# Editing an antibody Fv against Maeo_1037

Target, the UPF0179 protein Maeo_1037 from Methanococcus aeolicus: MDKRITLIGSKIAKTGNEFIYCGVLEECSECRFKKICHDGLIVGKRYRIVSVRSAKHPCIAYGDGVKVIEVEPSNNFTILIESKKALEGLTLSHSDIQCNNILCKYYNLCHSEGMPEKYKIMELHEKIKCPKGNSLIKATVSTIN

Starting Fv: VH: QVQLQESGPGLVKPSQTLSLTCTVSGYSISTGYYWHWIRQHPGKGLEWIGSIFHEGDTYYNPSLKSLVTISADTSKNQFSLKLSSVTAADTAVYYCARNYDEGDSPYYMDVWGQGTTVTVSS VL: DIQMTQSPSSVSASVGDRVTITCKASQGIRTYVAWYQQKPGKAPEPLIYDASTLQSGVPSRFSGSGSGTDFTLTISSLQPEDFATYYCQQARSFPPTFGQGTKLEIK

Modelled complex:
């Protein structure tokens, strides 16, 4: 595991939490922490928080400040996929679910960022009630490059 | 009603390619999701061979050492199985099947073909 | 691959009997089990999906139960048309696999 130090908003700085690194914000261009926040992270890559230091530091992007965290890459994550495609152990090609409802409580699971071209289904969970009537199942998937 | 019918040679020589076609009537293969091939050996149970997803992706049983190819021809409403380098161990009744659309898994099968016997013999 | 082991391999029974067939998965598959009936010279036909859901048109004397690794097909009162071979199938993990079958014979 290639562990790295970074900073993240104090409200979400909790061991076990995951996030997608979205790159350097415009507000960070002159920040004294810019290098430690951003060096070594890959835009679009998912990371898991493995430790959190308690001290808060001010940050223009996070109103409640930031905490120093240690992170590692996370290759497993949860998405919604068409239930008719799904069997544990299959490798599927990614296809976007055609839905523009950004207010849907499942939006981020249907439109997960950083999805590889192909993924392996590690575990199938419950089917969900899609407001548009799509037949979807929640799945833990793994990247295979 | 939906019907599936296997066709192809009943006798194939060792080392040759077994080639079977499933003709689907009463239902478009492009409307369905998974189209399966299953075989049943003499005195043994059922073995899933592979499937083709309606958009062309194929999935094969990893335990089969023969080169398996499944393809579809939507203009003829057919999907086909090719099994290369066959041996006597490939002697079986071969079925095609459609996935059951209402269950929690696409690998349940609701409509099966009649089955066709293939013998691999010199 | 998940091994599906059926018991018994065969059973002799009379019309009107209650028959129970079991199927054990080598690892947990929740309720992702189907049951099929196969008569001689015919293709398998679906009976039960998702461990306990009867296929449309299947008589209510058939029932299924179980979760995890242990599954049961029950015929509450055998009819003459029920003498056949029965297969369980797991459909949770790739590749899908079948039990070896249970032959139900007339006594």
């Amino acid at each position: 595991m290639d562990k790295r130090i970074t900073l993240i908003g104090s409200k979400i700085a909790k061991t076990g939490n995951e996030f997608i690194y979205c790159g350097v914000l415009e507000e960070c261009s002159e920040c004294r922490f810019k290098k430690i926040c951003h060096d070594g992270l890959i835009v679009g890559k998912r990371y898991r928080i493995v430790s959190v230091r308690s001290a808060k530091h001010p940050c223009i992007a996070y109103g409640d400040g930031v905490k120093v965290i240690e992170v590692e890459p996370s290759n497993n994550f949860t998405i919604l996929i068409e239930s008719k495609k799904a069997l544990e152990g299959l490798t599927l090609s990614h296809s976007d679910i055609q839905c523009n409802n950004i207010l849907c409580k499942y939006y981020n699971l249907c439109h997960s960022e950083g999805m590889p071209e192909k993924y392996k289904i590690m575990e199938l969970h419950e089917k969900i009630k899609c407001p548009k009537g799509n037949s979807l199942i929640k799945a833990t998937v793994s990247t295979i490059n | 009603q939906v019907q599936l019918q296997e066709s192809g040679p009943g006798l194939v020589k060792p080392s040759q390619t077994l080639s079977l076609t499933c003709t689907v009537s009463g239902y478009s293969i492009s409307t369905g999701y998974y189209w399966h091939w299953i075989r049943q050996h003499p005195g043994k149970g059922l073995e899933w061979i592979g499937s083709i997803f309606h958009e062309g992706d194929t999935y094969y049983n990893p335990s089969l050492k023969s080169l398996v190819t499944i393809s579809a021809d939507t203009s003829k409403n057919q999907f086909s199985l090719k099994l290369s380098s066959v041996t006597a161990a490939d002697t079986a009744v071969y079925y095609c099947a459609r996935n059951y659309d209402e269950g929690d898994s696409p690998y349940y099968m609701d409509v099966w073909g009649q089955g066709t016997t293939v013998t691999v013999s010199s | 691959d998940i091994q599906m082991t059926q018991s018994p391999s065969s059973v002799s029974a009379s019309v009107g009997d209650r028959v129970t067939i079991t199927c054990k998965a080598s690892q947990g598959i929740r309720t992702y089990v189907a049951w099929y009936q196969q008569k001689p010279g015919k293709a398998p036909e679906p009976l039960i999906y998702d461990a306990s859901t009867l296929q449309s048109g299947v008589p209510s004397r058939f029932s299924g139960s179980g979760s995890g690794t242990d599954f049961t097909l029950t015929i509450s009162s055998l009819q003459p048309e029920d003498f056949a071979t029965y297969y369980c199938q797991q459909a949770r993990s790739f590749p899908p696999t079948f039990g070896q079958g249970t032959k139900l014979e007339i006594k």

The modelled site covered target Glu82 to Ser93, which run through a short helix, a loop and a strand, together with strand residues Lys118, Leu124, His125, Lys127, Ser135 and Ile137. It mixed charged side chains with several leucines.

All structures and outcomes here are computational predictions, and none was checked by experiment. Antibody residues are labelled heavy or light, and numbering is sequential along each chain. Each candidate was made from the running best and compared with it, beginning with a starting design that could not be placed reliably on the target.

## 1. Heavy His54Tyr

Heavy His54Tyr left predicted binding as poor as before. A larger aromatic ring in CDR-H2 produced no dependable binding mode, and the edit was dropped.

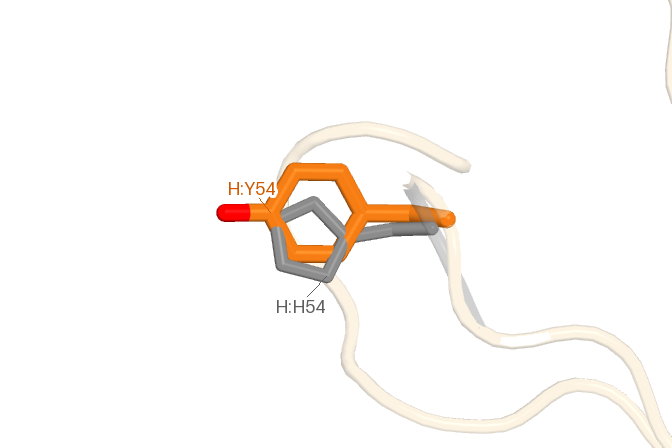
Heavy His54Tyr is shown with the old binder overlaid on the new pose, the old side chain gray and the new orange; target residues, blue in close-ups, are too distant to appear. In every panel, a dashed line is a polar contact in that particular model; only those that persist from model to model count as bonds in the text.

## 2. Heavy Lys65Glu

With heavy Lys65Glu, the Fv was an equally poor predicted binder. Reversing this framework charge left its placement unresolved, so the starting design stayed.

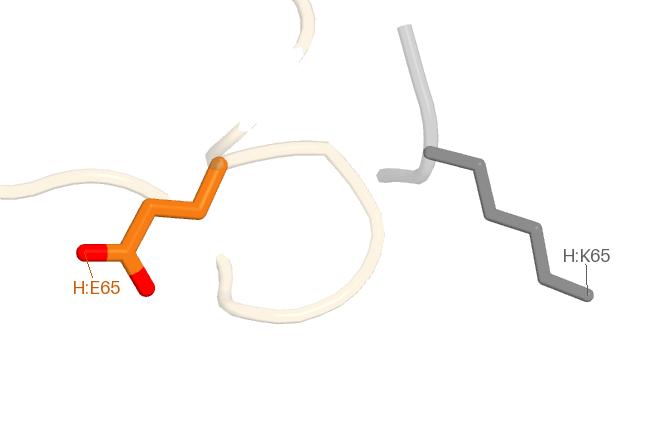
Heavy Lys65Glu is shown with the old binder overlaid on the new pose and no target residue nearby.

## 3. Light Phe94Met

Light Phe94Met was expected neither to help nor to hurt. A flexible thioether replaced an aromatic ring in CDR-L3, but neither version gave trustworthy contacts to compare. The edit was not kept.

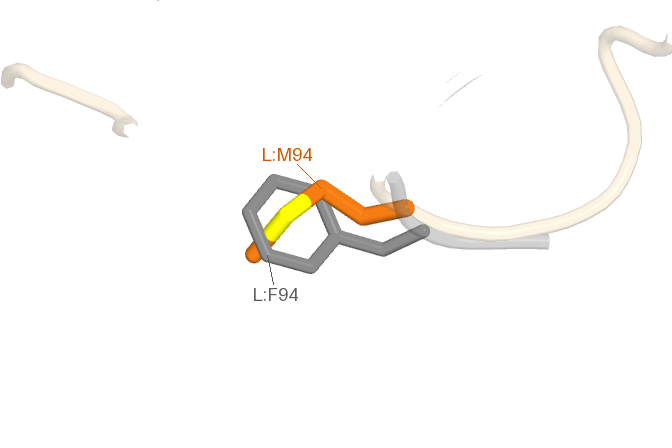
Light Phe94Met appears with the old binder superimposed on the new pose and no target residue in range.

## 4. Heavy Thr31Ser

Predicted binding stayed poor after heavy Thr31Ser. Removing a methyl group in CDR-H1 did not settle the Fv on the target, and the starting design remained the running best.

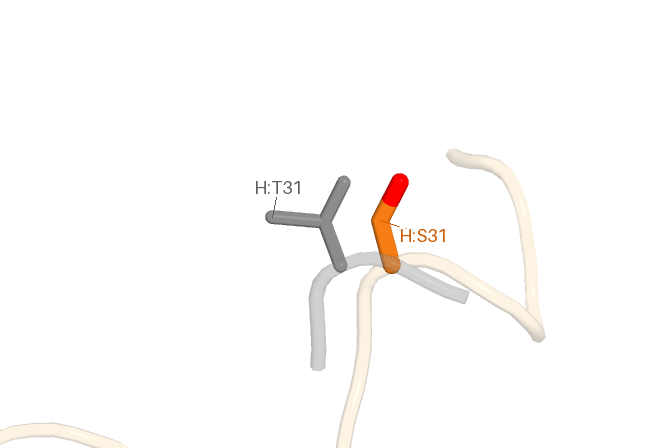
Heavy Thr31Ser is shown with no target residue close enough to draw.

## 5. Heavy Tyr100Trp/Ser105His

Heavy Tyr100Trp/Ser105His raised predicted affinity greatly. With both CDR-H3 side chains enlarged, the Fv took up a credible position. Heavy His105 grazed target Ser83, Lys84 and Leu87, while heavy Trp100 made no persistent contact.

Such sparse contacts do not explain the gain. A change in loop shape is possible, and neither edit can be credited alone. This candidate became the running best.

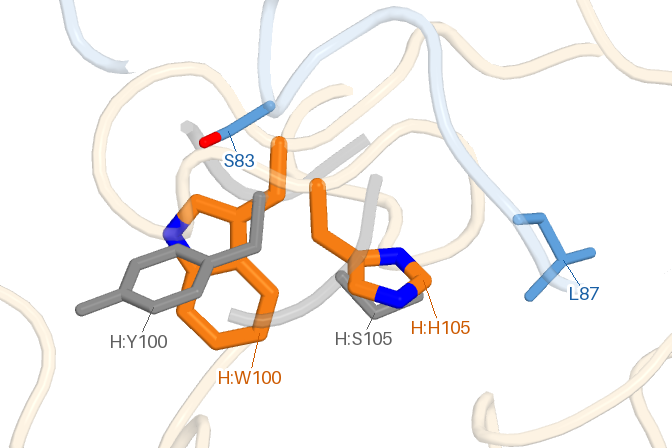
Heavy Ser105His and Tyr100Trp are shown with target Ser83 and Leu87.

## 6. Heavy Asn99Asp/Trp100Tyr/His105Asn

Heavy Asn99Asp/Trp100Tyr/His105Asn gave a better predicted binder, which became the running best. In CDR-H3, heavy Asn105 hydrogen-bonded to target Lys127, replacing the histidine's glancing contacts, and heavy Tyr100 gained a backbone hydrogen bond to target Lys84. Heavy Asp99, like the asparagine, only brushed that lysine, though its negative charge may suit the surroundings.

Elsewhere, light Arg30 bonded to the backbone of target His125, and light Arg92 paired backbone to backbone with target Glu88. Heavy Asp101 lost its salt bridge to target Lys84, and heavy Pro106 left target Lys85. The benefit cannot be assigned to one edit.

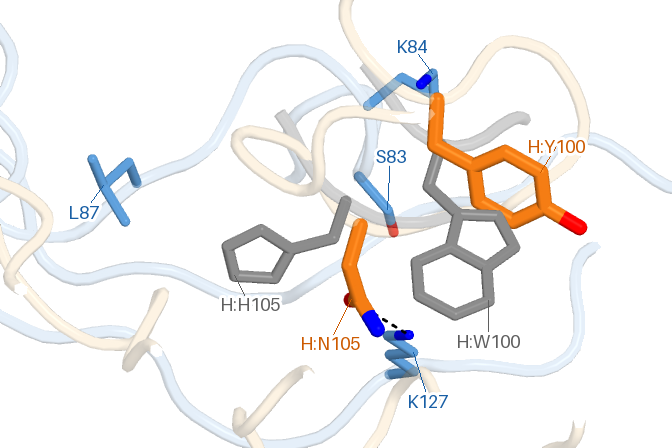
Heavy His105Asn and Trp100Tyr are shown with target Ser83, Lys84, Leu87 and Lys127.

## 7. Heavy Tyr59Phe/Asp99Tyr/Asp104Glu and light Ser93Trp

Heavy Tyr59Phe/Asp99Tyr/Asp104Glu with light Ser93Trp was predicted to destabilize the complex severely, and was discarded. No reliable placement remained. Previously, heavy Tyr59 in CDR-H2 had rested on target Leu90 and hydrogen-bonded to the backbone of target Thr91. Heavy Asp104 had formed a salt bridge with target Lys127, and light Ser93 a hydrogen bond with target Glu88.

The edits removed the tyrosine's hydroxyl, took away a charge near target Lys84, lengthened an acidic side chain and put a bulky ring in place of serine. Any of these could have contributed.

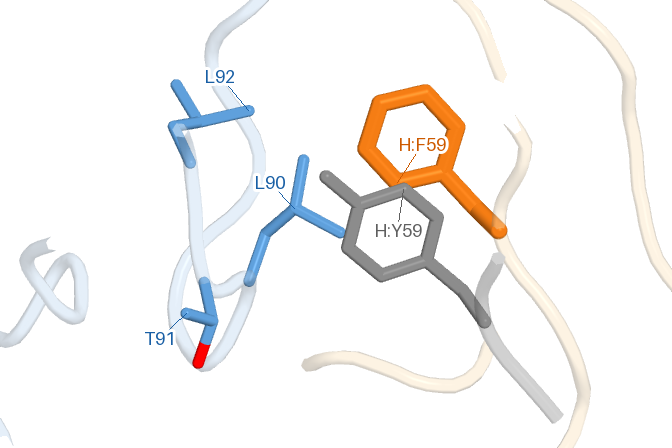
Heavy Tyr59Phe is shown with target Leu90, Thr91 and Leu92.

## 8. Heavy Thr31Ser/His54Tyr/Asn105Ser

Heavy Thr31Ser/His54Tyr/Asn105Ser left predicted affinity about level, and the running best stood. Heavy positions 31 and 54 had no lasting contact before or after, while heavy Ser105 preserved the hydrogen bond to target Lys127. Heavy Asp104 settled against that lysine and gained a backbone hydrogen bond to target Ser83. At target Lys84, heavy Asp101 regained its salt bridge and heavy Tyr100 lost its bond.

This candidate differed from the start only at heavy positions 31, 54 and 99. Since the first two edits had done nothing singly, heavy Asp99 may matter more than its faint contact suggests.

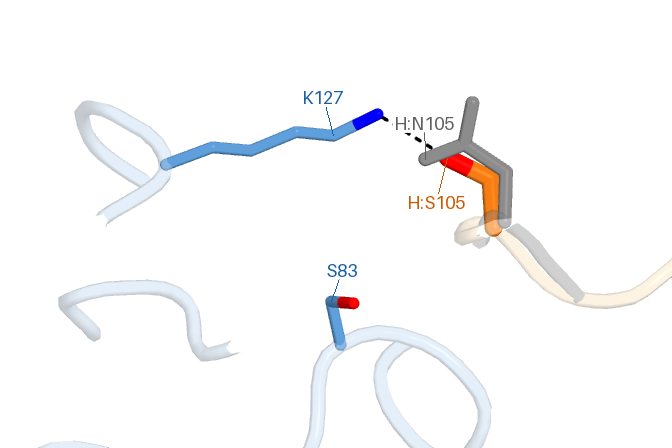
Heavy Asn105Ser is shown with target Ser83 and Lys127.

## 9. Heavy Thr31Ser/His54Tyr/Tyr100Trp/Asn105Ser and light Asp50Glu

Heavy Thr31Ser/His54Tyr/Tyr100Trp/Asn105Ser plus light Asp50Glu was predicted to be slightly advantageous, and all these edits were carried forward. In CDR-L2, light Glu50 formed a salt bridge with target Lys127, which the shorter aspartate presumably could not reach. Heavy Trp100 only skimmed target Lys84, giving up the tyrosine's backbone bond.

Heavy Ser31, Tyr54, Asp104 and Ser105 behaved as in candidate 8. That comparison points to heavy Trp100, light Glu50 or both, without separating them.

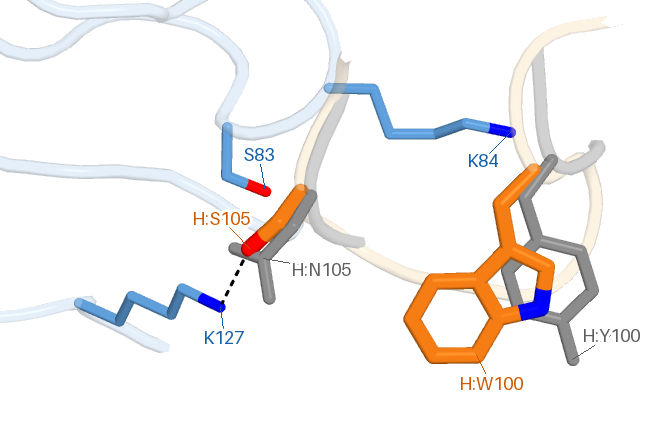
Heavy Asn105Ser and Tyr100Trp are shown with target Ser83, Lys84 and Lys127.

## 10. Heavy Phe53Trp/Trp100Tyr

Predicted affinity fell slightly with heavy Phe53Trp/Trp100Tyr, so the pair was dropped. Heavy Phe53 in CDR-H2 had lain against target Lys85, and the tryptophan spread over target Glu82 and Lys84 too. Target Lys84 also gained a backbone bond from heavy Tyr100 and a salt bridge from heavy Asp99.

However, heavy Tyr33 lost its hydrogen bond to target Glu82 and its packing against target Glu82 and Lys85. The larger ring may have crowded it, although that loss need not explain the decline.

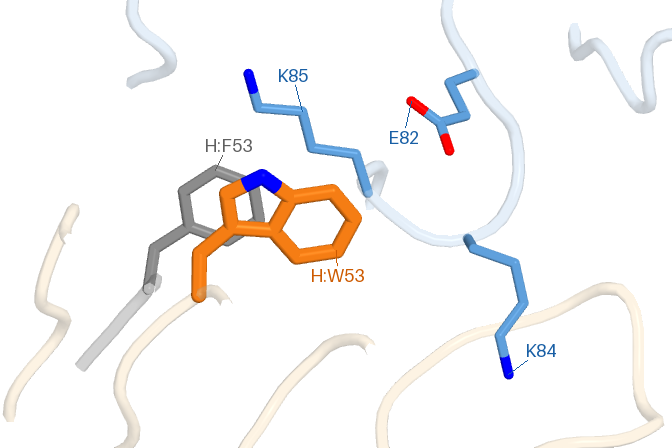
Heavy Phe53Trp is shown with target Glu82, Lys84 and Lys85.

## 11. Heavy Glu55Tyr

Heavy Glu55Tyr was predicted to be tolerated, without clear benefit. Neither the acid nor the ring engaged the target steadily from this CDR-H2 position, which fits the outcome. Light Arg92 picked up a hydrogen bond to the backbone of target Leu124, but the running best was unchanged.

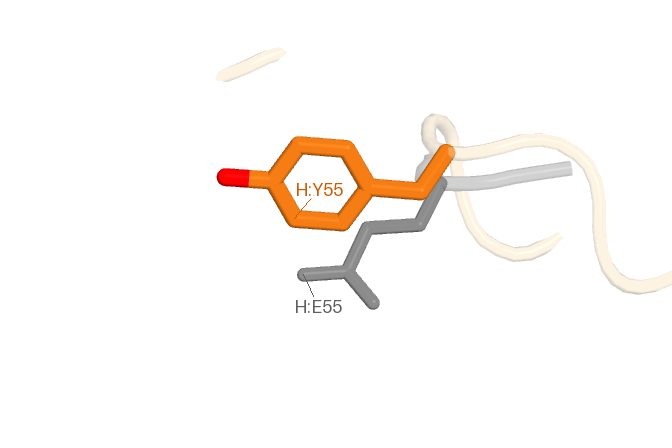
Heavy Glu55Tyr is shown with no target residue within drawing range.

## 12. Heavy Tyr33Arg/Tyr59His

Heavy Tyr33Arg/Tyr59His made a comparable predicted binder and was not adopted. Heavy His59 kept both the packing on target Leu90 and the bond to the backbone of target Thr91, suggesting that either polar ring serves. In CDR-H1, heavy Arg33 merely grazed target Lys84, losing the tyrosine's bond to target Glu82 and its packing around the helix.

Heavy Tyr34 came off target Leu90, and heavy Asp101 and Asp104 lost backbone bonds. New contacts may have compensated: heavy Asp57 packed against target Ser93 and bonded to its backbone, and heavy Asp104 met target Ser135.

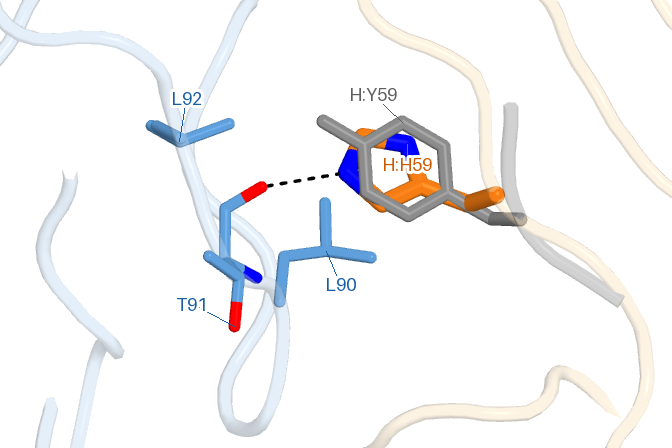
Heavy Tyr59His is shown with target Leu90, Thr91 and Leu92.

## 13. Light Val33Leu

Light Val33Leu had little effect on predicted affinity and was not retained. Neither hydrophobic side chain made steady target contact from CDR-L1. The salt bridge from light Glu50 to target Lys127 disappeared, as did the backbone bond from light Arg92 to target Glu88, suggesting that neither was essential.

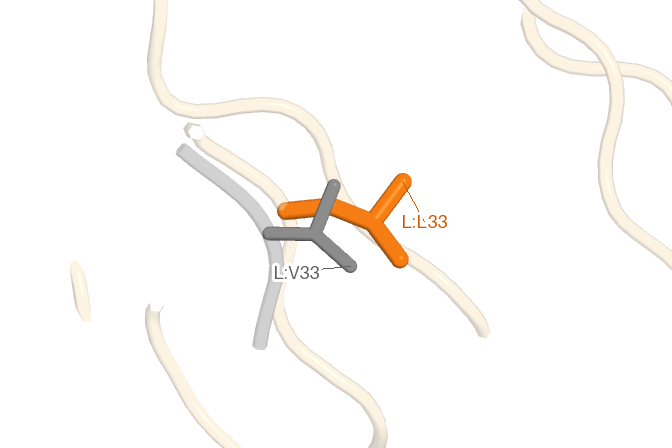
Light Val33Leu is shown with no target residue near enough to include.

## 14. Heavy Asp101Tyr/Ser105His

Heavy Asp101Tyr/Ser105His was expected to be roughly neutral, leaving the running best in place. In CDR-H3, heavy Tyr101 kept the backbone bond to target Lys84 but could not form the salt bridge. Heavy His105 exchanged the hydrogen bond to target Lys127 for faint contacts across the site.

The two light-chain interactions lost in candidate 13 vanished here too, along with the bond from heavy Asp104 to target Ser83. The contacts do not explain why these losses cost so little.

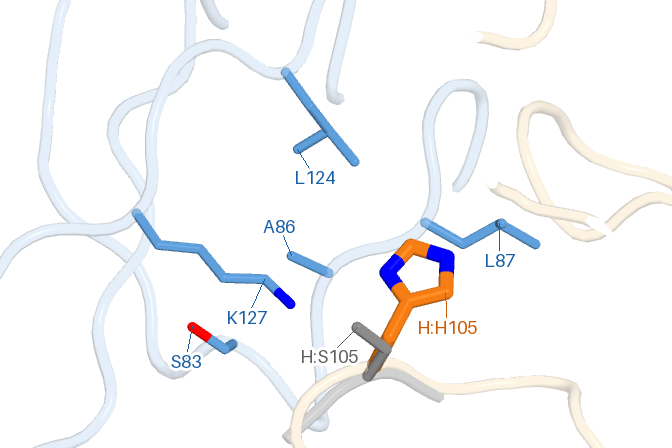
Heavy Ser105His is shown with target Ser83, Ala86, Leu87, Leu124 and Lys127.

## The resulting design

Candidate 9 was the best overall: VH: QVQLQESGPGLVKPSQTLSLTCTVSGYSISSGYYWHWIRQHPGKGLEWIGSIFYEGDTYYNPSLKSLVTISADTSKNQFSLKLSSVTAADTAVYYCARDWDEGDSPYYMDVWGQGTTVTVSS VL: DIQMTQSPSSVSASVGDRVTITCKASQGIRTYVAWYQQKPGKAPEPLIYEASTLQSGVPSRFSGSGSGTDFTLTISSLQPEDFATYYCQQARSFPPTFGQGTKLEIK

It carried heavy Thr31Ser/His54Tyr/Asn99Asp/Tyr100Trp and light Asp50Glu. It was a far better predicted binder than the start, with an interface modelled at moderate confidence.

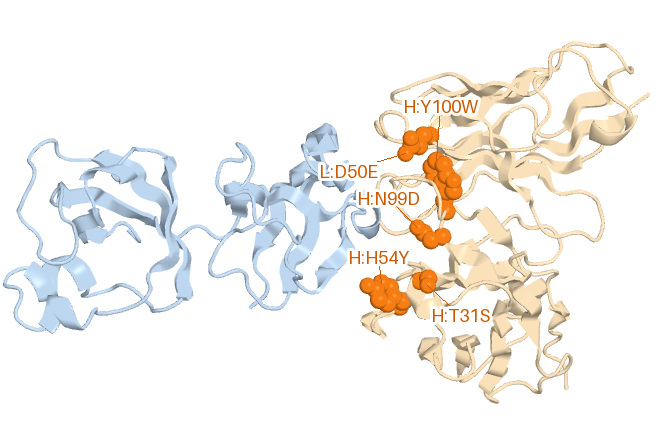
The whole final complex is shown with the target pale blue, the binder pale orange and side chains that differ from the start as orange spheres.

## What this target wants from a binder

The predictions favor acidic and polar groups around the target's lysines. Heavy Asp101 paired with target Lys84, with heavy Asp99 nearby, while heavy Asp104, heavy Ser105 and light Glu50 engaged target Lys127. Several of these bonds were dispensable, and heavy position 105 accepted serine, asparagine or histidine.

They also favor rings over target Leu87 and Leu90, supplied by heavy Tyr34, Tyr59, Pro106 and Tyr107 and light Phe94. A ring able to hydrogen-bond appears to suit heavy position 59. Heavy Phe53 and the replaceable heavy Tyr33 covered target Lys85. Polar contacts completed the interface: light Arg92 and Ser93 held target Glu88, light Arg30 bonded to the backbone of target Leu124 and His125, and heavy Asp57 reached target Ser93.

Isolated edits away from the contact surface offered little. The predictions argue mildly against pairing heavy Trp53 with heavy Tyr100, and strongly against combining bulky rings at heavy 99 and light 93 with heavy Phe59 and Glu104, although the responsible edit was not isolated in either case.